Researcher: A binder must shed water to meet a surface of mixed greasy, polar and charged groups, and the polar groups it buries need new partners. That is the problem on this pyridoxamine 5'-phosphate oxidase-like FMN-binding protein from Halobacteria.

The target is: MTDKLSQEEINTLLYESGVGVLALTDGTEAYSIPESFGYDGEKVYFQFVYTANSKKMRFLETTETATLTVYDENPTRSVLVQGSIEPVPGEDETKAATAIAENASIPTLNVYTETTPDEFTMDYYRLEPTAISGRQFSAFTPTPDDR

The starting nanobody is: QVQLVESGGGLVQPGGSLRLSCAASGFNFNKSIMNWVRQPPGKGLEWVSGILNFGSVKTYADSVEGRFTIIRDNDKKMVYLQMTSLKTEDTAVYYCAKLLGQIDPLLLSKMKVKSEGQGTQVTVSS

Co-folded model of the target and the binder:
Amino acid sequence: MTDKLSQEEINTLLYESGVGVLALTDGTEAYSIPESFGYDGEKVYFQFVYTANSKKMRFLETTETATLTVYDENPTRSVLVQGSIEPVPGEDETKAATAIAENASIPTLNVYTETTPDEFTMDYYRLEPTAISGRQFSAFTPTPDDR
Amino acid sequence: QVQLVESGGGLVQPGGSLRLSCAASGFNFNKSIMNWVRQPPGKGLEWVSGILNFGSVKTYADSVEGRFTIIRDNDKKMVYLQMTSLKTEDTAVYYCAKLLGQIDPLLLSKMKVKSEGQGTQVTVSS
Repeated sequence: MTDKLSQEEINTLLYESGVGVLALTDGTEAYSIPESFGYDGEKVYFQFVYTANSKKMRFLETTETATLTVYDENPTRSVLVQGSIEPVPGEDETKAATAIAENASIPTLNVYTETTPDEFTMDYYRLEPTAISGRQFSAFTPTPDDR
Repeated sequence: QVQLVESGGGLVQPGGSLRLSCAASGFNFNKSIMNWVRQPPGKGLEWVSGILNFGSVKTYADSVEGRFTIIRDNDKKMVYLQMTSLKTEDTAVYYCAKLLGQIDPLLLSKMKVKSEGQGTQVTVSS
């Protein structure tokens, strides 16, 4: 049995989760990857870490509409955020960093290295939502009309 | 300060089983993607498995899928790796890691462990 989440419930889940599965495509292949994110009430922010041959970054170039799926339990809920992903402009990087820090701790590898930043890139990206939907699933209280 | 402490490694024969544990502190564990990575002798780090914040979404490297199970306990701030059907190529030092998300395998292979005292050794030998 499913119920639609209100906008407030969607915002709460997005603020509280901080992790989800990002779906990308090259037009024929679907590529789904776990990502940490921040949410500012409007946009979703990522900090991507990659090298020159990253499959994720090539698929970002070919993906017109990405989907971020945020899934939780107790109760079982999901939110889908669909939209385009673009680099964050320099003037908005503080906003991106703030959203990520407030939403979830920025993961840092304990295994980070003597390897210099020149061997990899760390950039902020944002998802600009064009559609957001949320559902809650109840095992004990069937919804009579799920249309 | 992020701290991750691995345990549970040991010497096992091929086909054997082990369960690794990781105790985490110093960060918002419940909002983090947790991972196992390993370093085989003389090789770079390779990713083994990942688990999202509530445990329903689990991911595995092809080489371990079907044999390893990642588990988390958010109340205890623990991550586990249940390993079965172990093979000699699973011999490595295993680390749990807090990663930003999916990491480029080439980048990971060039990284080194900063913590001098950590990891847990798994040796699969007949």

Modeller: Every structure and binding effect here is a plausible estimate from a prediction model, and none is measured. Numbering runs sequentially along each chain, without an antibody scheme, and residues are the binder's unless marked as the target's. Each design is compared with the template, the best sequence so far.

Researcher: What does L106E do, in the long CDR3 loop?

Modeller: It makes binding more likely, by the model. Leucine has no steady partner, whereas glutamate hydrogen-bonds to target N53, so this target loop seems to suit a polar neighbour. E106 enters the template.

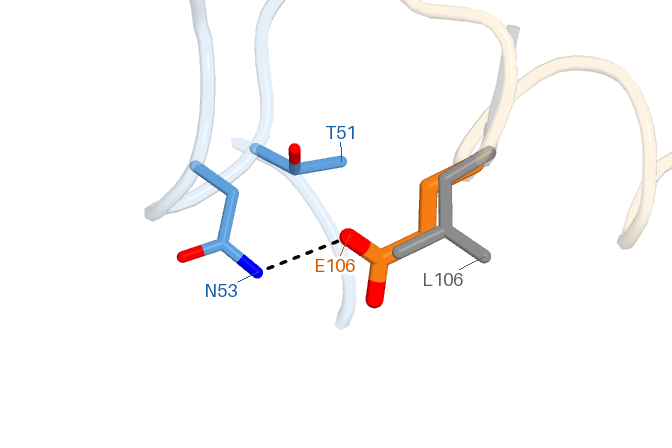
L106E beside target T51 and N53, with the old side chain gray, the new one orange and target residues blue. Throughout, dashed lines are the polar contacts of just the one model drawn; only those that persist from model to model count as bonds in the text.

Researcher: And L52Y/Q102D?

Modeller: That design is far less likely to bind, by the model, and has no reliable placement. In the template, L52 of CDR2 rests on target V19 and P34, while Q102 lies against target I33 and pairs backbones with target P34. Extra bulk or a buried charge could be responsible.

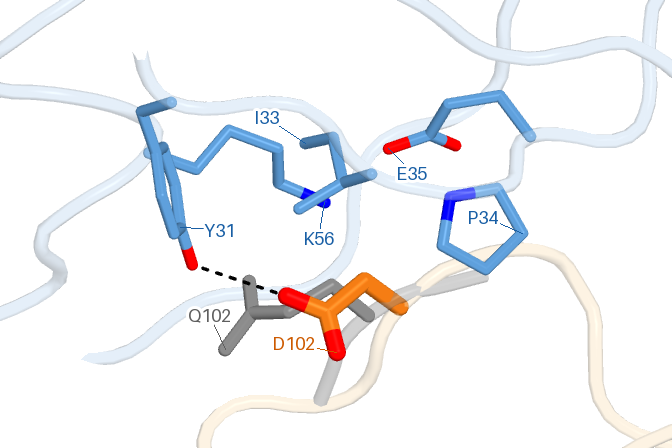
Q102D with target Y31, I33, P34, E35 and K56.

Researcher: What about F54W/M111L/K114L?

Modeller: Predicted binding is much less likely, with no trustworthy pose. F54 normally meets target Y71 and D72, M111 touches target L109, and K114 pairs backbones with target N110. Tryptophan may be too large, but the three effects cannot be separated.

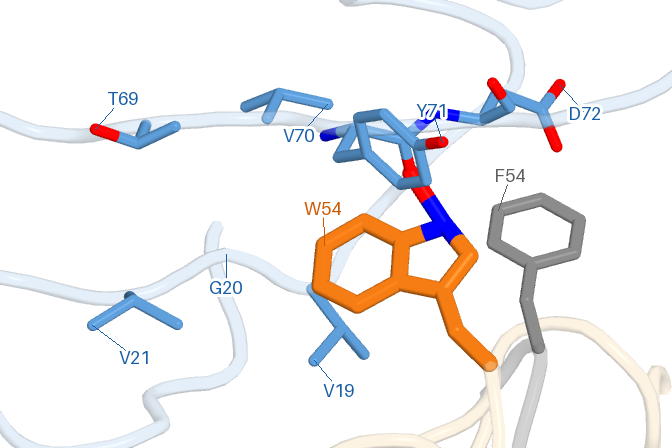
F54W near target V19, V21, Y71 and D72.

Researcher: How does L100M/G101L fare?

Modeller: By the model, it is far less likely to bind, and its position is unresolved. The template's L100 backbone hydrogen-bonds to target S36, while G101 grazes target P34 and E35. A leucine replacing glycine may crowd this close approach.

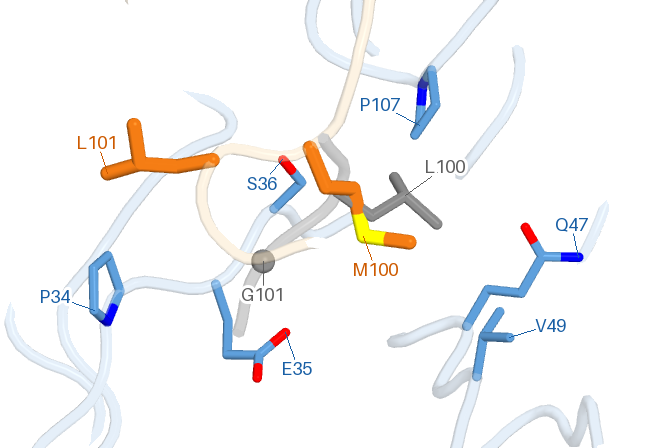
L100M/G101L with target P34, E35, S36 and Q47.

Researcher: And N53S/F54Y/L99M?

Modeller: The model finds binding much less likely and settles on no pose. Beforehand, N53 lies on target V19, F54 on target Y71 and D72, and L99 only brushes the surface. Those contacts do not explain why such conservative replacements cost so much.

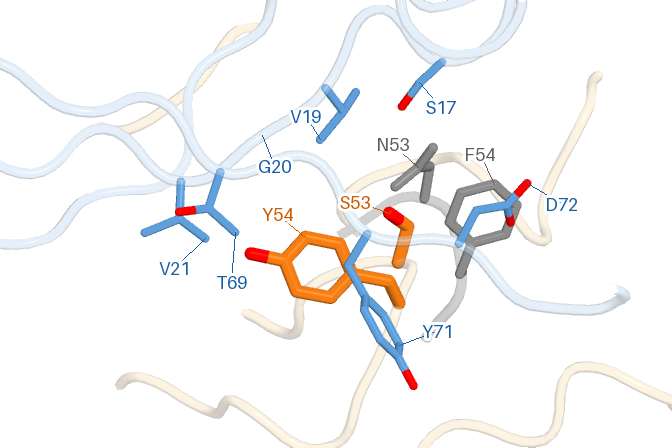
N53S/F54Y near target V19, Y71 and D72.

Researcher: What happens with S32V/V57F/L107V?

Modeller: This design is more likely to bind, by the model. In CDR1, S32 hardly reaches target V19, whereas V32 meets target P107. V57 only skims target V21, but F57 covers target V21, S32 and P34. V107 keeps leucine's contact with target F120 and adds target V49 and Y50. Fuller hydrophobic packing probably helps, though no single replacement can take the credit. All three join the template.

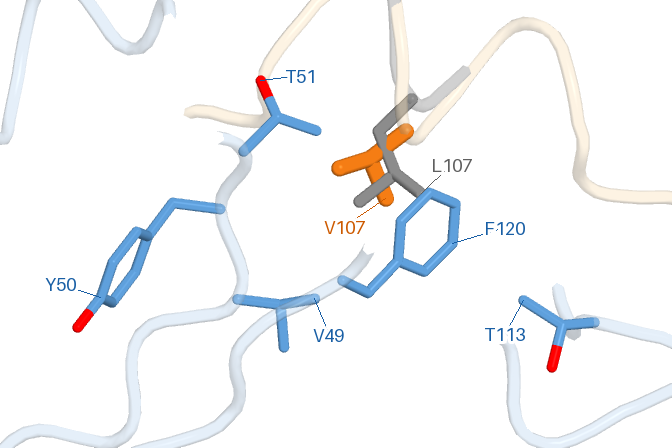
L107V among target V49, Y50, T51 and F120.

Researcher: And I33A/V107L?

Modeller: Binding becomes less likely, by the model. Alanine keeps target V19 but loses isoleucine's contacts with target P34 and E35, and leucine at 107 gives up target Y50. F57 also loses some packing, so the interface appears thinner. The template stands.

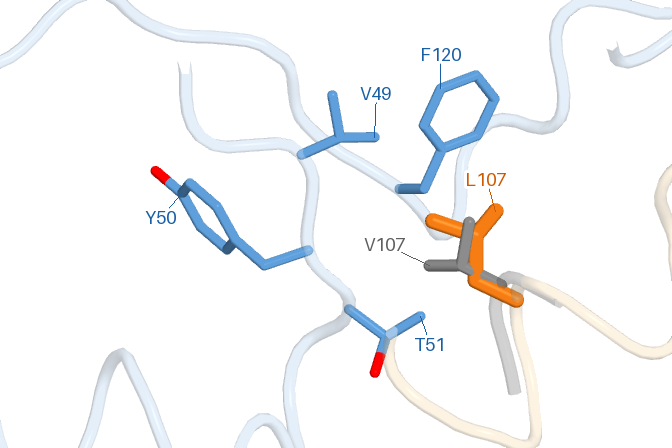
V107L beside target V49, Y50, T51 and F120.

Researcher: What of F57W/L99I?

Modeller: The model rates it less likely to bind. Tryptophan keeps phenylalanine's partners and adds target I33, but I99 loses leucine's contact with target V111, and E106 loses its bond to target N53. A wider footprint at one position need not improve the whole.

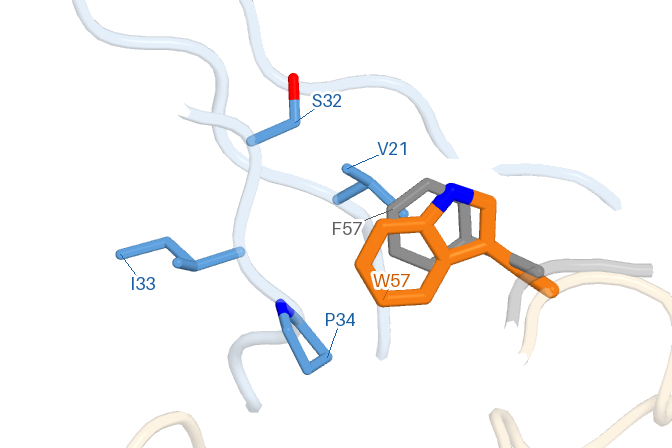
F57W with target V21, S32, I33 and P34.

Researcher: How about L99D/Q102F/K112E?

Modeller: It is far less likely to bind, by the model. Residue 99 moves from target V111 to target S105. F102 retains the backbone pairing with target P34 but loses the hydrogen bond to target K56. Reversing the charge at 112 removes a salt bridge to target E114, plausibly through repulsion, and the backbone bond to target Y112 goes too.

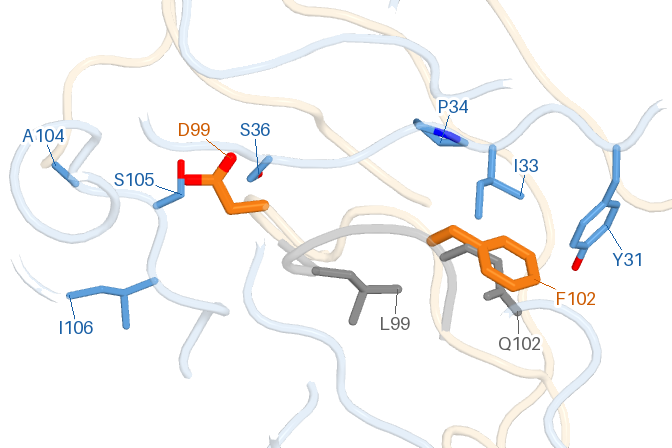
L99D/Q102F near target I33, P34, S36 and S105.

Researcher: And T59F/L99I/D104N?

Modeller: Predicted binding is far less likely, with no dependable complex. In the template, T59 scarcely meets target P34, L99 touches target V111, and D104 hydrogen-bonds to target T51 and S54. Asparagine trades a charged acceptor for a neutral amide, which may suit those hydroxyls less, although the other replacements could matter as much.

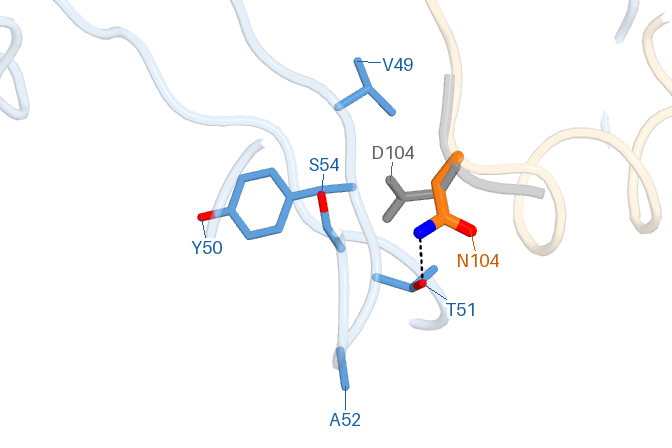
D104N beside target Y50, T51 and S54.

Researcher: What does F57M/G101E do?

Modeller: It leaves the nanobody much less likely to bind, by the model. Methionine keeps only target V21 of the ring's partners. Where glycine makes little contact, E101 forms a salt bridge with target K56 but sits near the like charge of target E35. Q102's backbone bond to target P34 and a D104 bond to target T51 disappear, suggesting a displaced loop.

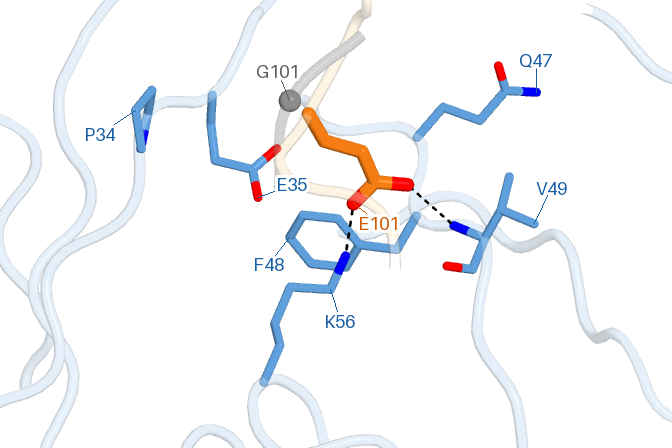
G101E among target E35, F48, V49 and K56.

Researcher: And N53F/F54D?

Modeller: By the model, binding is far less likely, and no clear pose emerges. N53 otherwise touches target V19, and F54 lies against target D72 and E73. An aspartate facing those two acids would presumably be repelled.

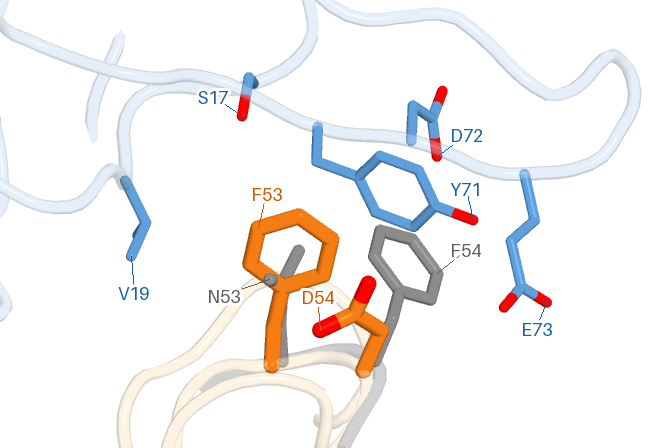
N53F/F54D near target V19, D72 and E73.

Researcher: What about F54H/K114G?

Modeller: The model makes this design more likely to bind. Histidine gives up target E73 but stays against target D72 and hydrogen-bonds to it, which a phenyl ring cannot do. G114 sheds lysine's packing against target N110 and Y112 yet keeps the backbone bond to target N110, which E116 now touches. Either replacement may supply the gain, and both enter the template.

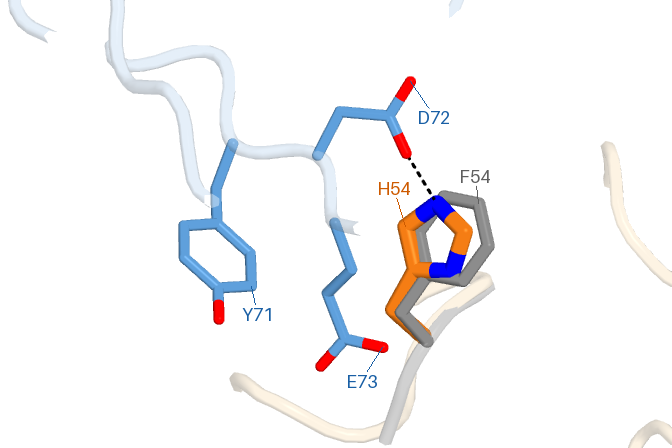
F54H beside target Y71, D72 and E73.

Researcher: And L99D alone?

Modeller: It is far less likely to bind, by the model. The side chain leaves target V111 for target P107, and neighbouring L100 loses its backbone bonds to target S36 and its contact with target L109. A charge in these greasy surroundings apparently unsettles the adjoining backbone.

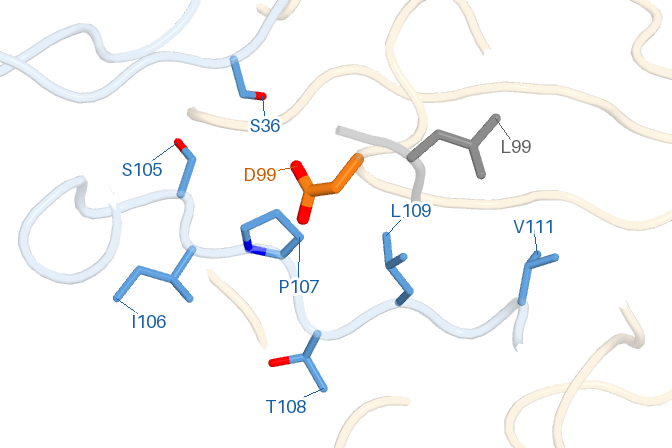
L99D with target S36, P107, L109 and V111.

Researcher: How does D104S/E106L fare?

Modeller: Binding is much less likely, by the model, which cannot place the nanobody reliably. Both template acids hydrogen-bond to target T51, and E106 also to target N53. Leucine's side chain cannot do that, consistent with the L106E result, and serine may be too short.

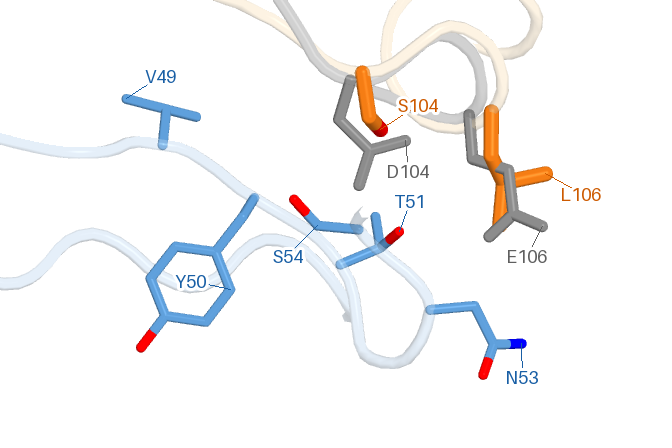
D104S/E106L near target T51, N53 and S54.

Researcher: And F57D/G114F?

Modeller: This pair makes predicted binding far less likely. Aspartate only grazes target V21, abandoning the patch that phenylalanine covers. F114 lies against target N110 and Y112 but lacks glycine's backbone bond, and K112 loses its salt bridge to target E114. Either site could account for the drop.

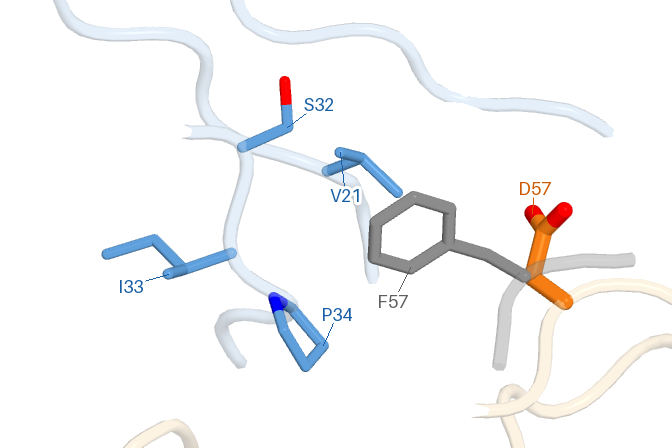
F57D with target V21, S32, I33 and P34.

Researcher: Which design ranks highest overall?

Modeller: The template carrying S32V/F54H/V57F/L106E/L107V/K114G. By the model, it is far more likely to bind than the start, and its interface is confidently predicted.

Its sequence is: QVQLVESGGGLVQPGGSLRLSCAASGFNFNKVIMNWVRQPPGKGLEWVSGILNHGSFKTYADSVEGRFTIIRDNDKKMVYLQMTSLKTEDTAVYYCAKLLGQIDPEVLSKMKVGSEGQGTQVTVSS

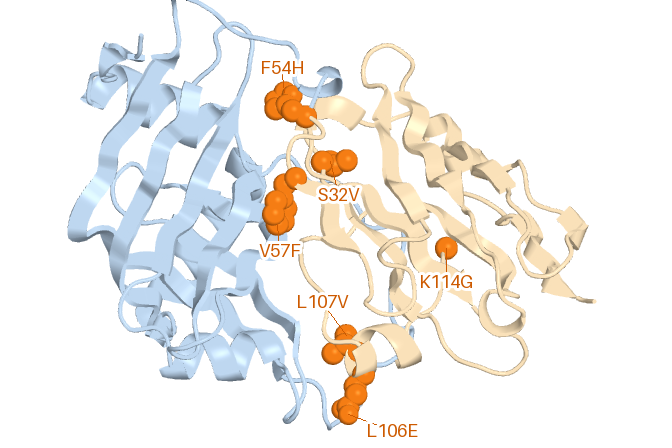
The whole final complex, with the target pale blue, the binder pale orange and side chains that differ from the start as orange spheres.

Researcher: So what does this target want from a binder?

Modeller: The predictions favor hydrophobic cover over target V19, V21 and P34, supplied by I33, L52 and F57, and a compact V107 against target V49, Y50 and F120. They favor polar partners elsewhere: acids at 104 and 106 for the target loop bearing T51 and N53, a small hydrogen-bonding ring at 54 for target D72, and a positive charge at 112 for target E114.

Backbone pairing also carries the modelled interface, joining L100, Q102, K112 and G114 to target S36, P34, Y112 and N110 respectively. Leucine at 99 and glycine at 101 appear to support it. The predictions disfavor acids at 54, 57, 99, 101, 102 and 112, bulk at 101, and rings larger than phenylalanine at 54. Only L106E and L99D are seen in isolation, so the other preferences are inferences from combined replacements.